# A loop and a helix against an aminotransferase domain

A leucine in one of the target's loops lies at the meeting point of this interface, with the binder's long loop on one side and its second helix on the other. The target is an aminotransferase class I/class II large domain-containing protein, and the binder is a 77-residue minibinder. All structures and outcomes here are computational predictions, not experimental measurements.

Target sequence: MVPLPVQNAMVAALSDESHVQQQSARYQNRRSILMPALTKSGFTIKHSEAGLYIWCTRNEDCWQSVDWFAALGVLVTPGSFYGDPSFIRIALTARDEQIKSVAERISA

Starting binder: MSKKAKKLLKKLLKMQADYLKEAEKKGLKNPIFINFPFEPPEIPDDDEEYDKQLIKDLKRMMRLVKKMKKEAEAAAA

Modelled complex:
Amino acid sequence: MVPLPVQNAMVAALSDESHVQQQSARYQNRRSILMPALTKSGFTIKHSEAGLYIWCTRNEDCWQSVDWFAALGVLVTPGSFYGDPSFIRIALTARDEQIKSVAERISA
Amino acid sequence: MSKKAKKLLKKLLKMQADYLKEAEKKGLKNPIFINFPFEPPEIPDDDEEYDKQLIKDLKRMMRLVKKMKKEAEAAAA
Repeated sequence: MVPLPVQNAMVAALSDESHVQQQSARYQNRRSILMPALTKSGFTIKHSEAGLYIWCTRNEDCWQSVDWFAALGVLVTPGSFYGDPSFIRIALTARDEQIKSVAERISA
Repeated sequence: MSKKAKKLLKKLLKMQADYLKEAEKKGLKNPIFINFPFEPPEIPDDDEEYDKQLIKDLKRMMRLVKKMKKEAEAAAA
């Protein structure tokens, strides 16, 4: 069962991306760097294809995930902010060097 | 979302902006990657229990950021 607020946020993000695909190549590259590292760390990615963020879960309380990232020097958003306390949100608006650093930290 | 929650969210966003500016100025290697929400959560204005929980969570985030910044500064020294 998917909480309604999470579904609505995901639909809105996807609609925006369909209009700006031409400017999104940088975000696609950032996704390609970060998604394998997240998957290797046990995260299941539910939304990433067109948005400015990754929505993912490790099937644990979101604050456990948040604290895990914090120990690596990475602050992510607890999904409880959006009504799903098992997910986290990771923005792709950071610089490419920072995204690569995050991928390296979570892969180590 | 209440005025109090909006203020706290703006404060978190400012903490991120200030840290990133400071880290760039100091040339820190491997600075904290801070990834705050840029959009407020959509909640009914009259859901007081959700708002109270949101405020608690925002304060928890602010404490975590302060702890992470302190640890990152000590490690970089």

That leucine is target L75. At the start, binder F33 and N35 hydrogen-bond to it backbone to backbone, while the binder's second helix lies across target W63, A70, L75 and F81. Each round edits the incumbent, the best design so far, and is compared with it. Edits always name binder residues.

## The loop and helix around target L75

Round 1 makes F33G and R60I, and the modelled interaction gets weaker. Binder F33 rests against target V74, A94, Q98 and V102 and pairs its backbone with G73 and L75, whereas glycine only grazes L75. On the helix, isoleucine keeps the contact with target W63 but cannot form arginine's salt bridge to D67. Either loss could be responsible, and the starting design remains the incumbent.

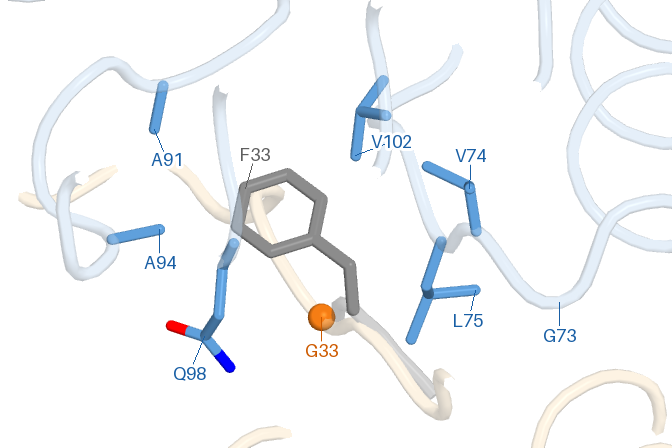
F33G near target G73, V74, L75, A94, Q98 and V102, with the old side chain gray, the new one orange and target residues blue. These views use one predicted model apiece and draw its polar contacts as dashes; the text goes by what most predictions agree on, which may be fewer bonds.

Round 2 brings Y19F and V65L, which together are predicted to strengthen binding. Position 19, on the first helix, has no steady target contact with either ring, and position 65 only brushes target L75 before and after. The visible change is in the loop: binder I32 gains backbone pairing with target L75 and settles against Q98 and V102. Meanwhile binder F33 lets go of target G73 and V74, and binder P31 loses its hydrogen bond to target R105. The edits may reseat the loop indirectly, though the contacts do not show how. Both carry forward.

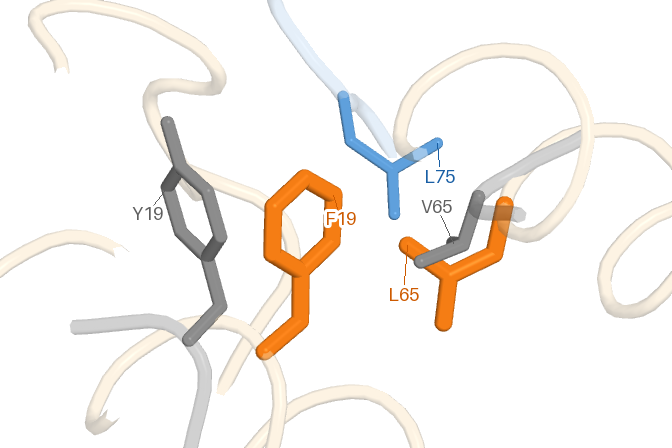
V65L and Y19F, shown with target L75.

## The binder's acidic residues and the loop's backbone pairing

In round 3, E39F with D57W is expected to hurt badly. Binder D57, on the second helix, hydrogen-bonds to target W63 and S80. Tryptophan still lies against W63, S80 and F81, but without those bonds. In the loop, F39 loses the backbone hydrogen bond that E39 makes to target Y82. Large rings seem a poor exchange for these polar contacts, although the two edits cannot be separated.

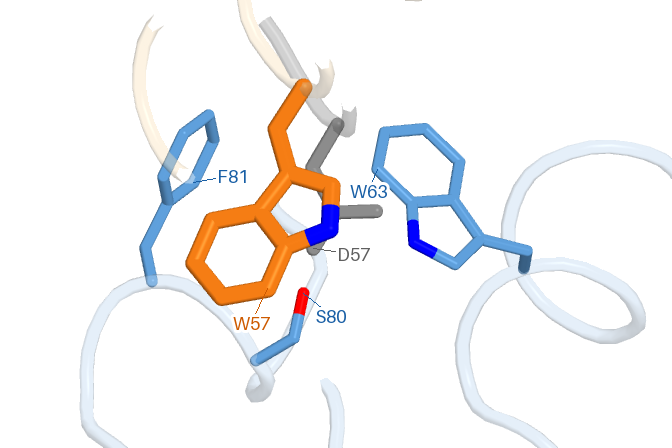
D57W among target W63, S80 and F81.

The pair in round 4, I32D and E39Q, is inferior by the score. Binder I32 pairs its backbone with target G73 and L75 and leans on Q98, V102 and R105. Aspartate keeps only a faint touch on G73 and R105, and the pose shifts, with binder I34 taking up the G73 pairing. Glutamine at 39 retains the bond to target Y82 and adds one to R89, so the charge placed beside nonpolar V102 is the likelier problem.

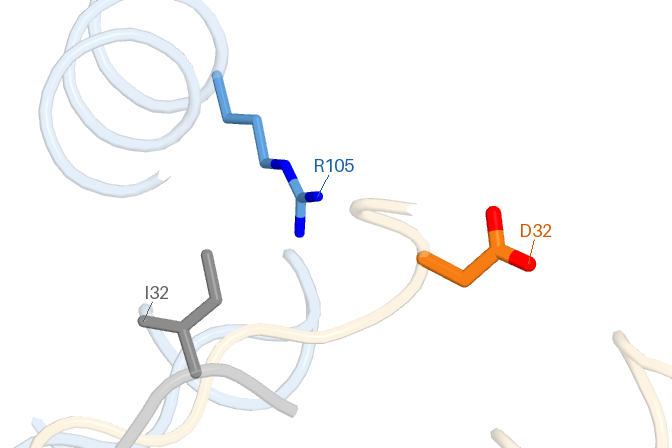
I32D near target R105, with the old binder laid onto the new pose.

Round 5 introduces F36I and M68Y, and predicted binding weakens sharply. Binder M68 spreads over target A70, G73, V74 and L75, while tyrosine reaches only G73, hydrogen-bonding to its backbone. A flexible methionine probably follows this surface better than a rigid ring. In the loop, I36 meets target L75 but loses the backbone bond that F36 makes to T93, and binder I32 also loses its pairing with L75.

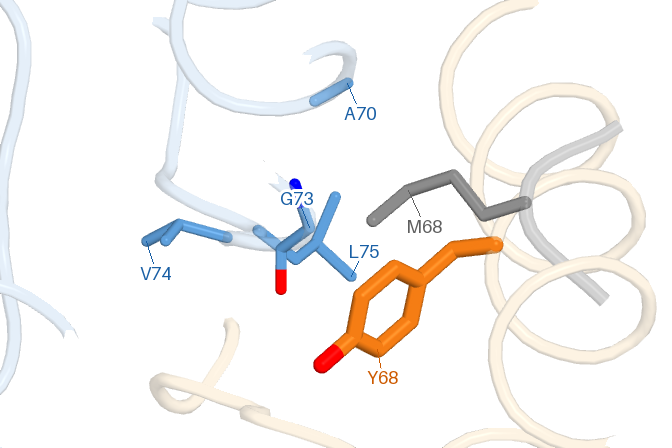
M68Y beside target A70, G73, V74 and L75.

With L20E and I32M in round 6, the modelled interaction is essentially unchanged. Methionine preserves isoleucine's backbone pairing and side-chain contacts, and also reaches target V74 and S101. E20, on the first helix, only skims target R95 and Q98. Position 32 appears to accept another nonpolar chain, but the extra reach brings no net gain and neither edit is kept.

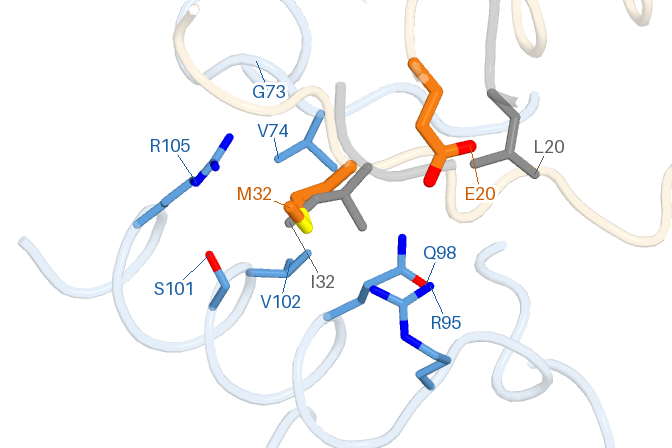
I32M and L20E with target G73, V74, R95, Q98, S101, V102 and R105.

E39D and L58M, in round 7, are expected to make little difference. The shorter acid keeps the backbone bond to target Y82 and adds a hydrogen bond to Y53. Methionine at 58, on the second helix, sits more loosely on target F81 than leucine does. A small gain may offset a small loss, or neither may matter. The incumbent stands.

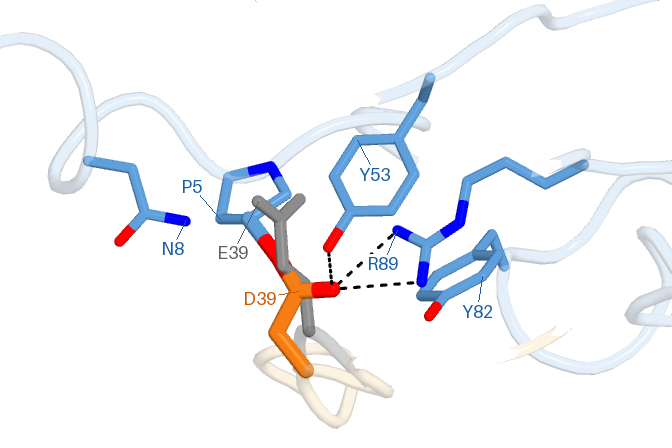
E39D near target Y53, Y82 and R89.

Round 8 combines I32D with F36Q and is predicted to diminish binding. This time D32 forms a salt bridge with target R105 and a hydrogen bond to S101, but it again gives up the backbone pairing with G73 and L75. Q36 loses the bond to target T93, and binder I34 comes away from target V76 and I90. The new polar contacts apparently do not make up for a less well seated loop.

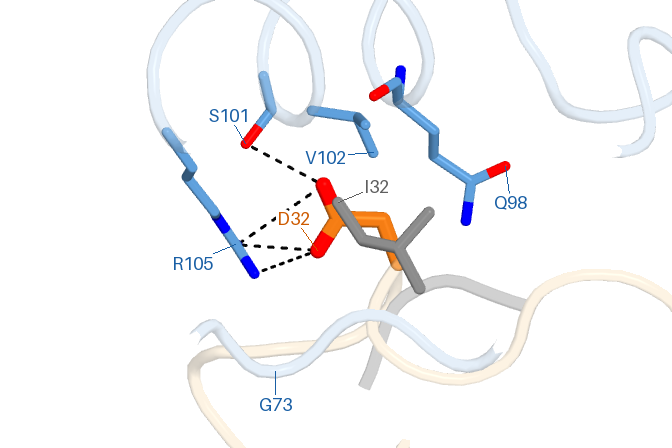
I32D with target G73, Q98, S101, V102 and R105.

## The helix face and the loop beside it

Round 9 tries P41K and L64Y, which are expected to hurt, though with some doubt. Binder L64 rests on target A70, and tyrosine extends to W63, V66 and D67 as well, hydrogen-bonding to D67. Lysine at 41 loses proline's contact with target Y82, while neighbouring binder E42 gains a salt bridge to target R89. The added contacts bring no evident benefit, and the lost contact with Y82 may contribute.

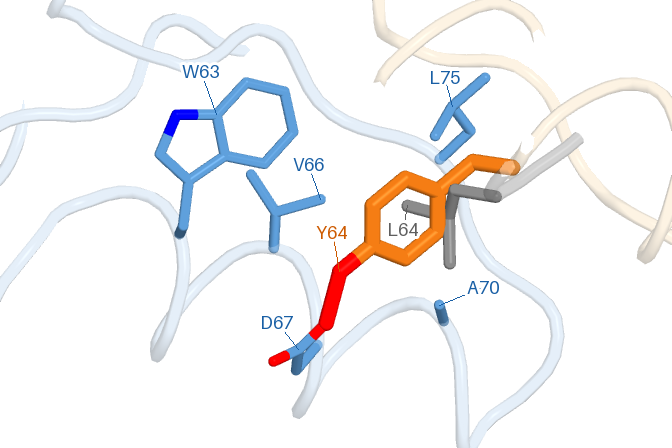
L64Y with target W63, V66, D67, A70 and L75.

Under I32F and M61W in round 10, the modelled interaction gets much weaker. Phenylalanine loses isoleucine's backbone pairing with target G73 and L75 and its hold on Q98 and V102. Binder M61 lies among target W63, L75, P78 and F81, and tryptophan keeps all of these but P78. Either ring may be too bulky for its place, and the unpaired loop suggests that being nonpolar is not enough at 32.

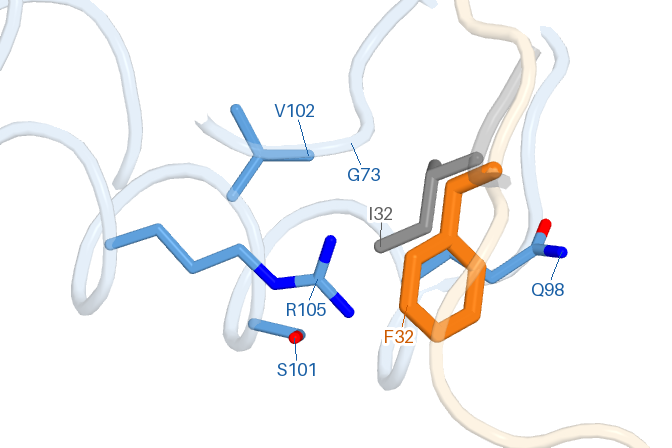
I32F with target G73, Q98, S101, V102 and R105.

Round 11 makes N35K and L64M, a pair predicted to weaken binding. Binder N35 lies along target L75, V76 and T77, with backbone hydrogen bonds to L75 and T77. Lysine retains only a slight touch on T77. M64 covers target W63, V66, D67 and A70, much as tyrosine does in round 9, again without an overall benefit. The detached loop residue is the more plausible cause.

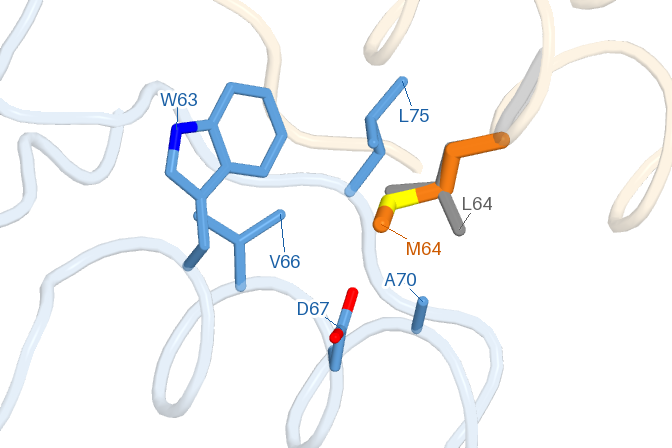
L64M with target W63, V66, D67, A70 and L75.

## The two ends of the loop

K29N and I32D, in round 12, give a design that is inferior by the score. Binder K29 only brushes target R105, and asparagine makes no steady contact. D32 forms a backbone hydrogen bond to R105 but loses the pairing with target G73 and L75 and the contacts with Q98 and V102. Aspartate has now accompanied a predicted decline with three different partner edits, which points to the aspartate itself.

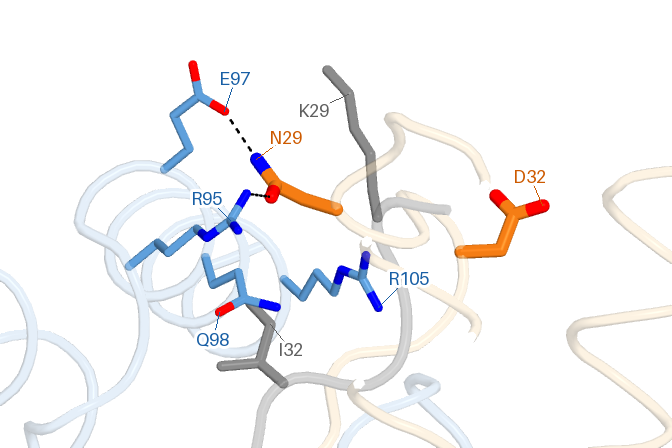
I32D and K29N with target R95, E97, Q98 and R105, the old binder laid onto the new pose.

Round 13 tests E24D and P41I, and predicted binding holds about level. Neither acid at 24, on the first helix, makes steady contact with the target. Isoleucine at 41 keeps proline's contact with target Y82 and adds F81, so a nonpolar replacement seems acceptable beside these rings. Neither edit is carried forward.

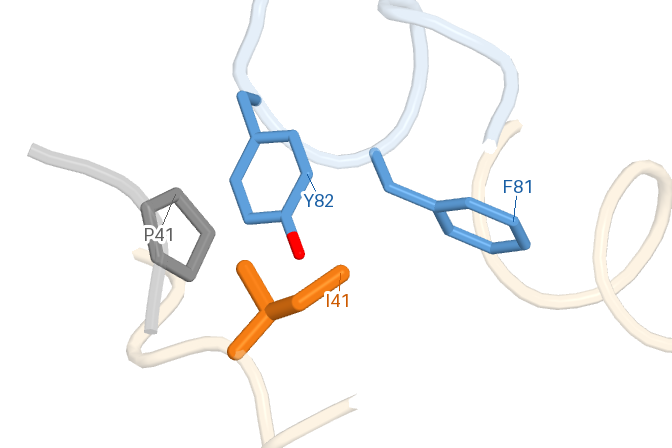
P41I beside target F81 and Y82, with the old binder laid onto the new pose.

In round 14, N30P and I32V are predicted to boost binding. Where N30 only grazes target G73 and R105, P30 makes a backbone hydrogen bond to R105. Valine gives up isoleucine's contact with R105 but keeps the pairing with G73 and L75 and the contacts with Q98 and V102. Further along, binder P37 gains contact with target T93 and binder E39 bonds to target Y53, while binder Y50 loses its bond to the backbone of target F81. Proline may stiffen the loop and compact valine may fit it well, but neither is tested alone. This design becomes the incumbent.

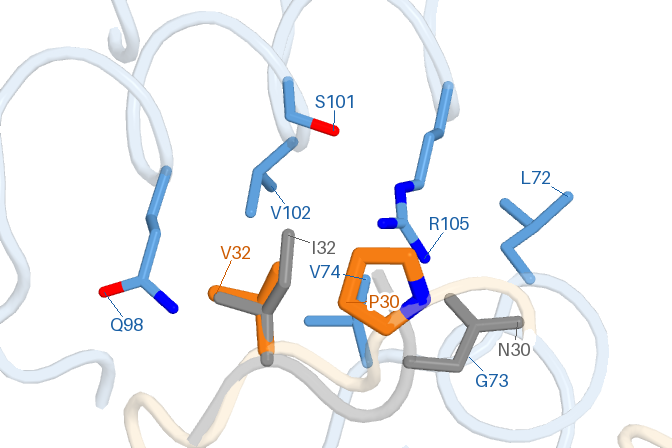
I32V and N30P with target G73, V74, Q98, V102 and R105.

Round 15, with E42P and E71A, is expected neither to help nor to hurt. Loop position 42 has no steady target contact before or after, and alanine removes only the slight touch that binder E71 makes on target A71. Binder Y50 regains its bond to the backbone of target F81, with no evident payoff. The incumbent stays.

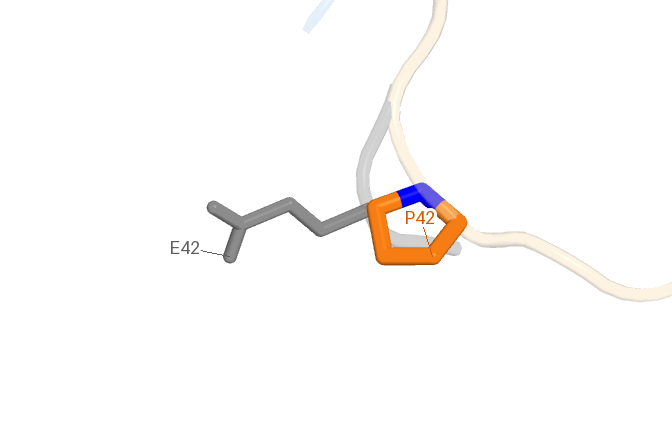
E42P, with no target residue close enough to be drawn.

## The contacts around target W63, L75 and F81

P41V and M61V in round 16 leave the modelled interaction about as strong as before. Valine at 41 still rests on target Y82. Valine at 61 keeps target W63, L75 and P78 but no longer reaches F81. Compared with the tryptophan of round 10, a smaller side chain seems easier to accommodate here. The edits are not kept.

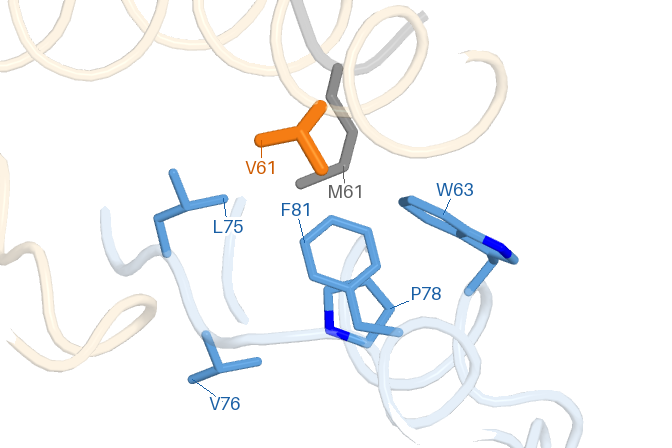
M61V among target W63, L75, V76, P78 and F81.

Round 17 applies D57L and M68A, which are predicted to weaken binding severely. The model cannot place the binder with confidence, so the new contacts are unknown. Leucine cannot make the hydrogen bond from binder D57 to target S80, and alanine is probably too short to cover target A70, G73, V74 and L75 as methionine does. Rounds 3 and 5 also suggest that these positions are sensitive, always alongside another edit.

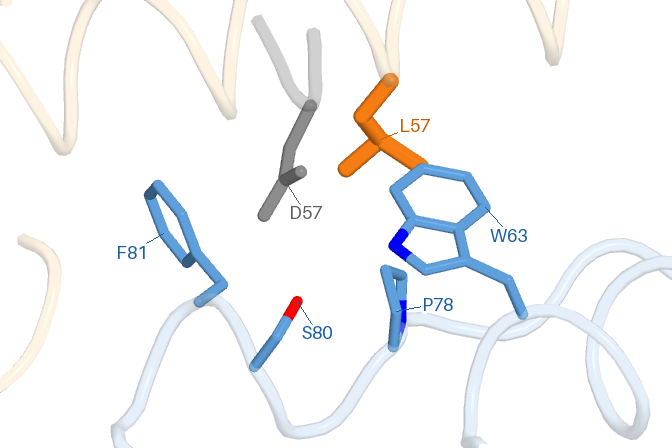
D57L with target W63, P78, S80 and F81.

With F33H and R60V, round 18 is far inferior by the score. Binder F33 lies against target L75, whereas the more polar histidine only grazes L75 and A94. Binder V32 and I34 also lose their backbone pairing with L75. Valine at 60 keeps arginine's contact with target W63, so the loop is the likelier source of trouble, though as in round 1 both positions change together. The incumbent is retained.

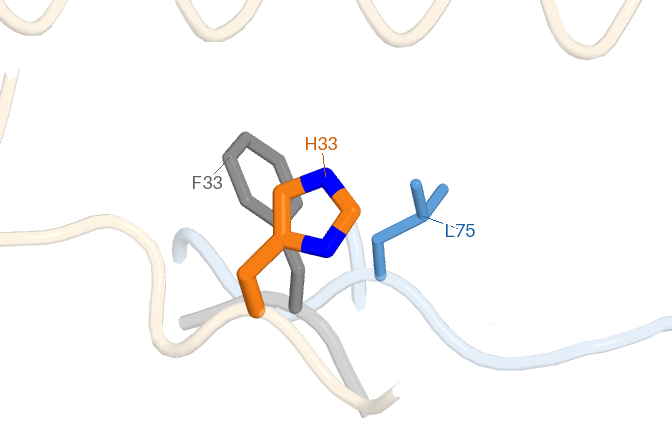
F33H beside target L75.

## What this target wants from a binder

The best design is the one from round 14, carrying Y19F, N30P, I32V and V65L. It is predicted to bind far more strongly than the start, and its modelled interface is confident.

Final binder: MSKKAKKLLKKLLKMQADFLKEAEKKGLKPPVFINFPFEPPEIPDDDEEYDKQLIKDLKRMMRLLKKMKKEAEAAAA

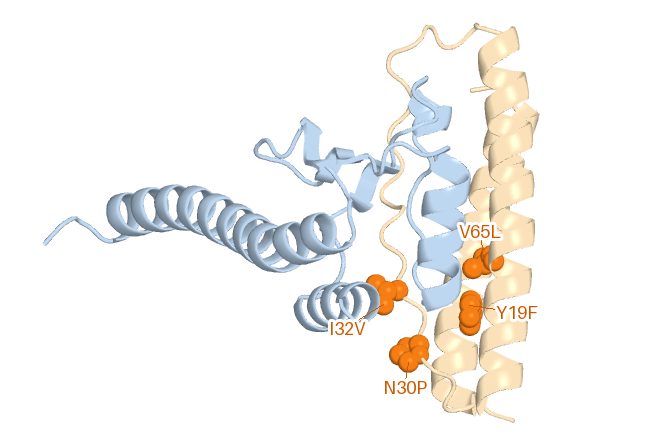
The whole final complex, with the target pale blue, the binder pale orange and the side chains that differ from the start as orange spheres.

Above all, the predictions favor a loop whose backbone pairs with target G73, L75 and T77 through binder positions 32 to 35. Position 32 suits a nonpolar, non-aromatic side chain against target Q98 and V102: valine in the best design, with isoleucine and methionine also fitting. Proline at 30 accompanies it well. The favored loop continues with phenylalanine at 33, isoleucine at 34, asparagine at 35 and phenylalanine at 36. An acid at 39 near target Y53 and a small or branched nonpolar residue at 41 against target Y82 complete it.

On the second helix, the predictions favor aspartate at 57 to hydrogen-bond with target S80, methionine or valine at 61, and methionine at 68 across the target's L75 loop. Binder L54 and L58 cover target F81, R60 lies on target W63, and leucine is sufficient at 64.

The predictions weigh against aspartate at 32 and, less certainly because the edits come in pairs, against lysine at 35 or 41 and new aromatic rings at 32, 39, 57, 61 or 68. Added side-chain contacts, even a salt bridge, are not expected to compensate when the loop loses its backbone pairing.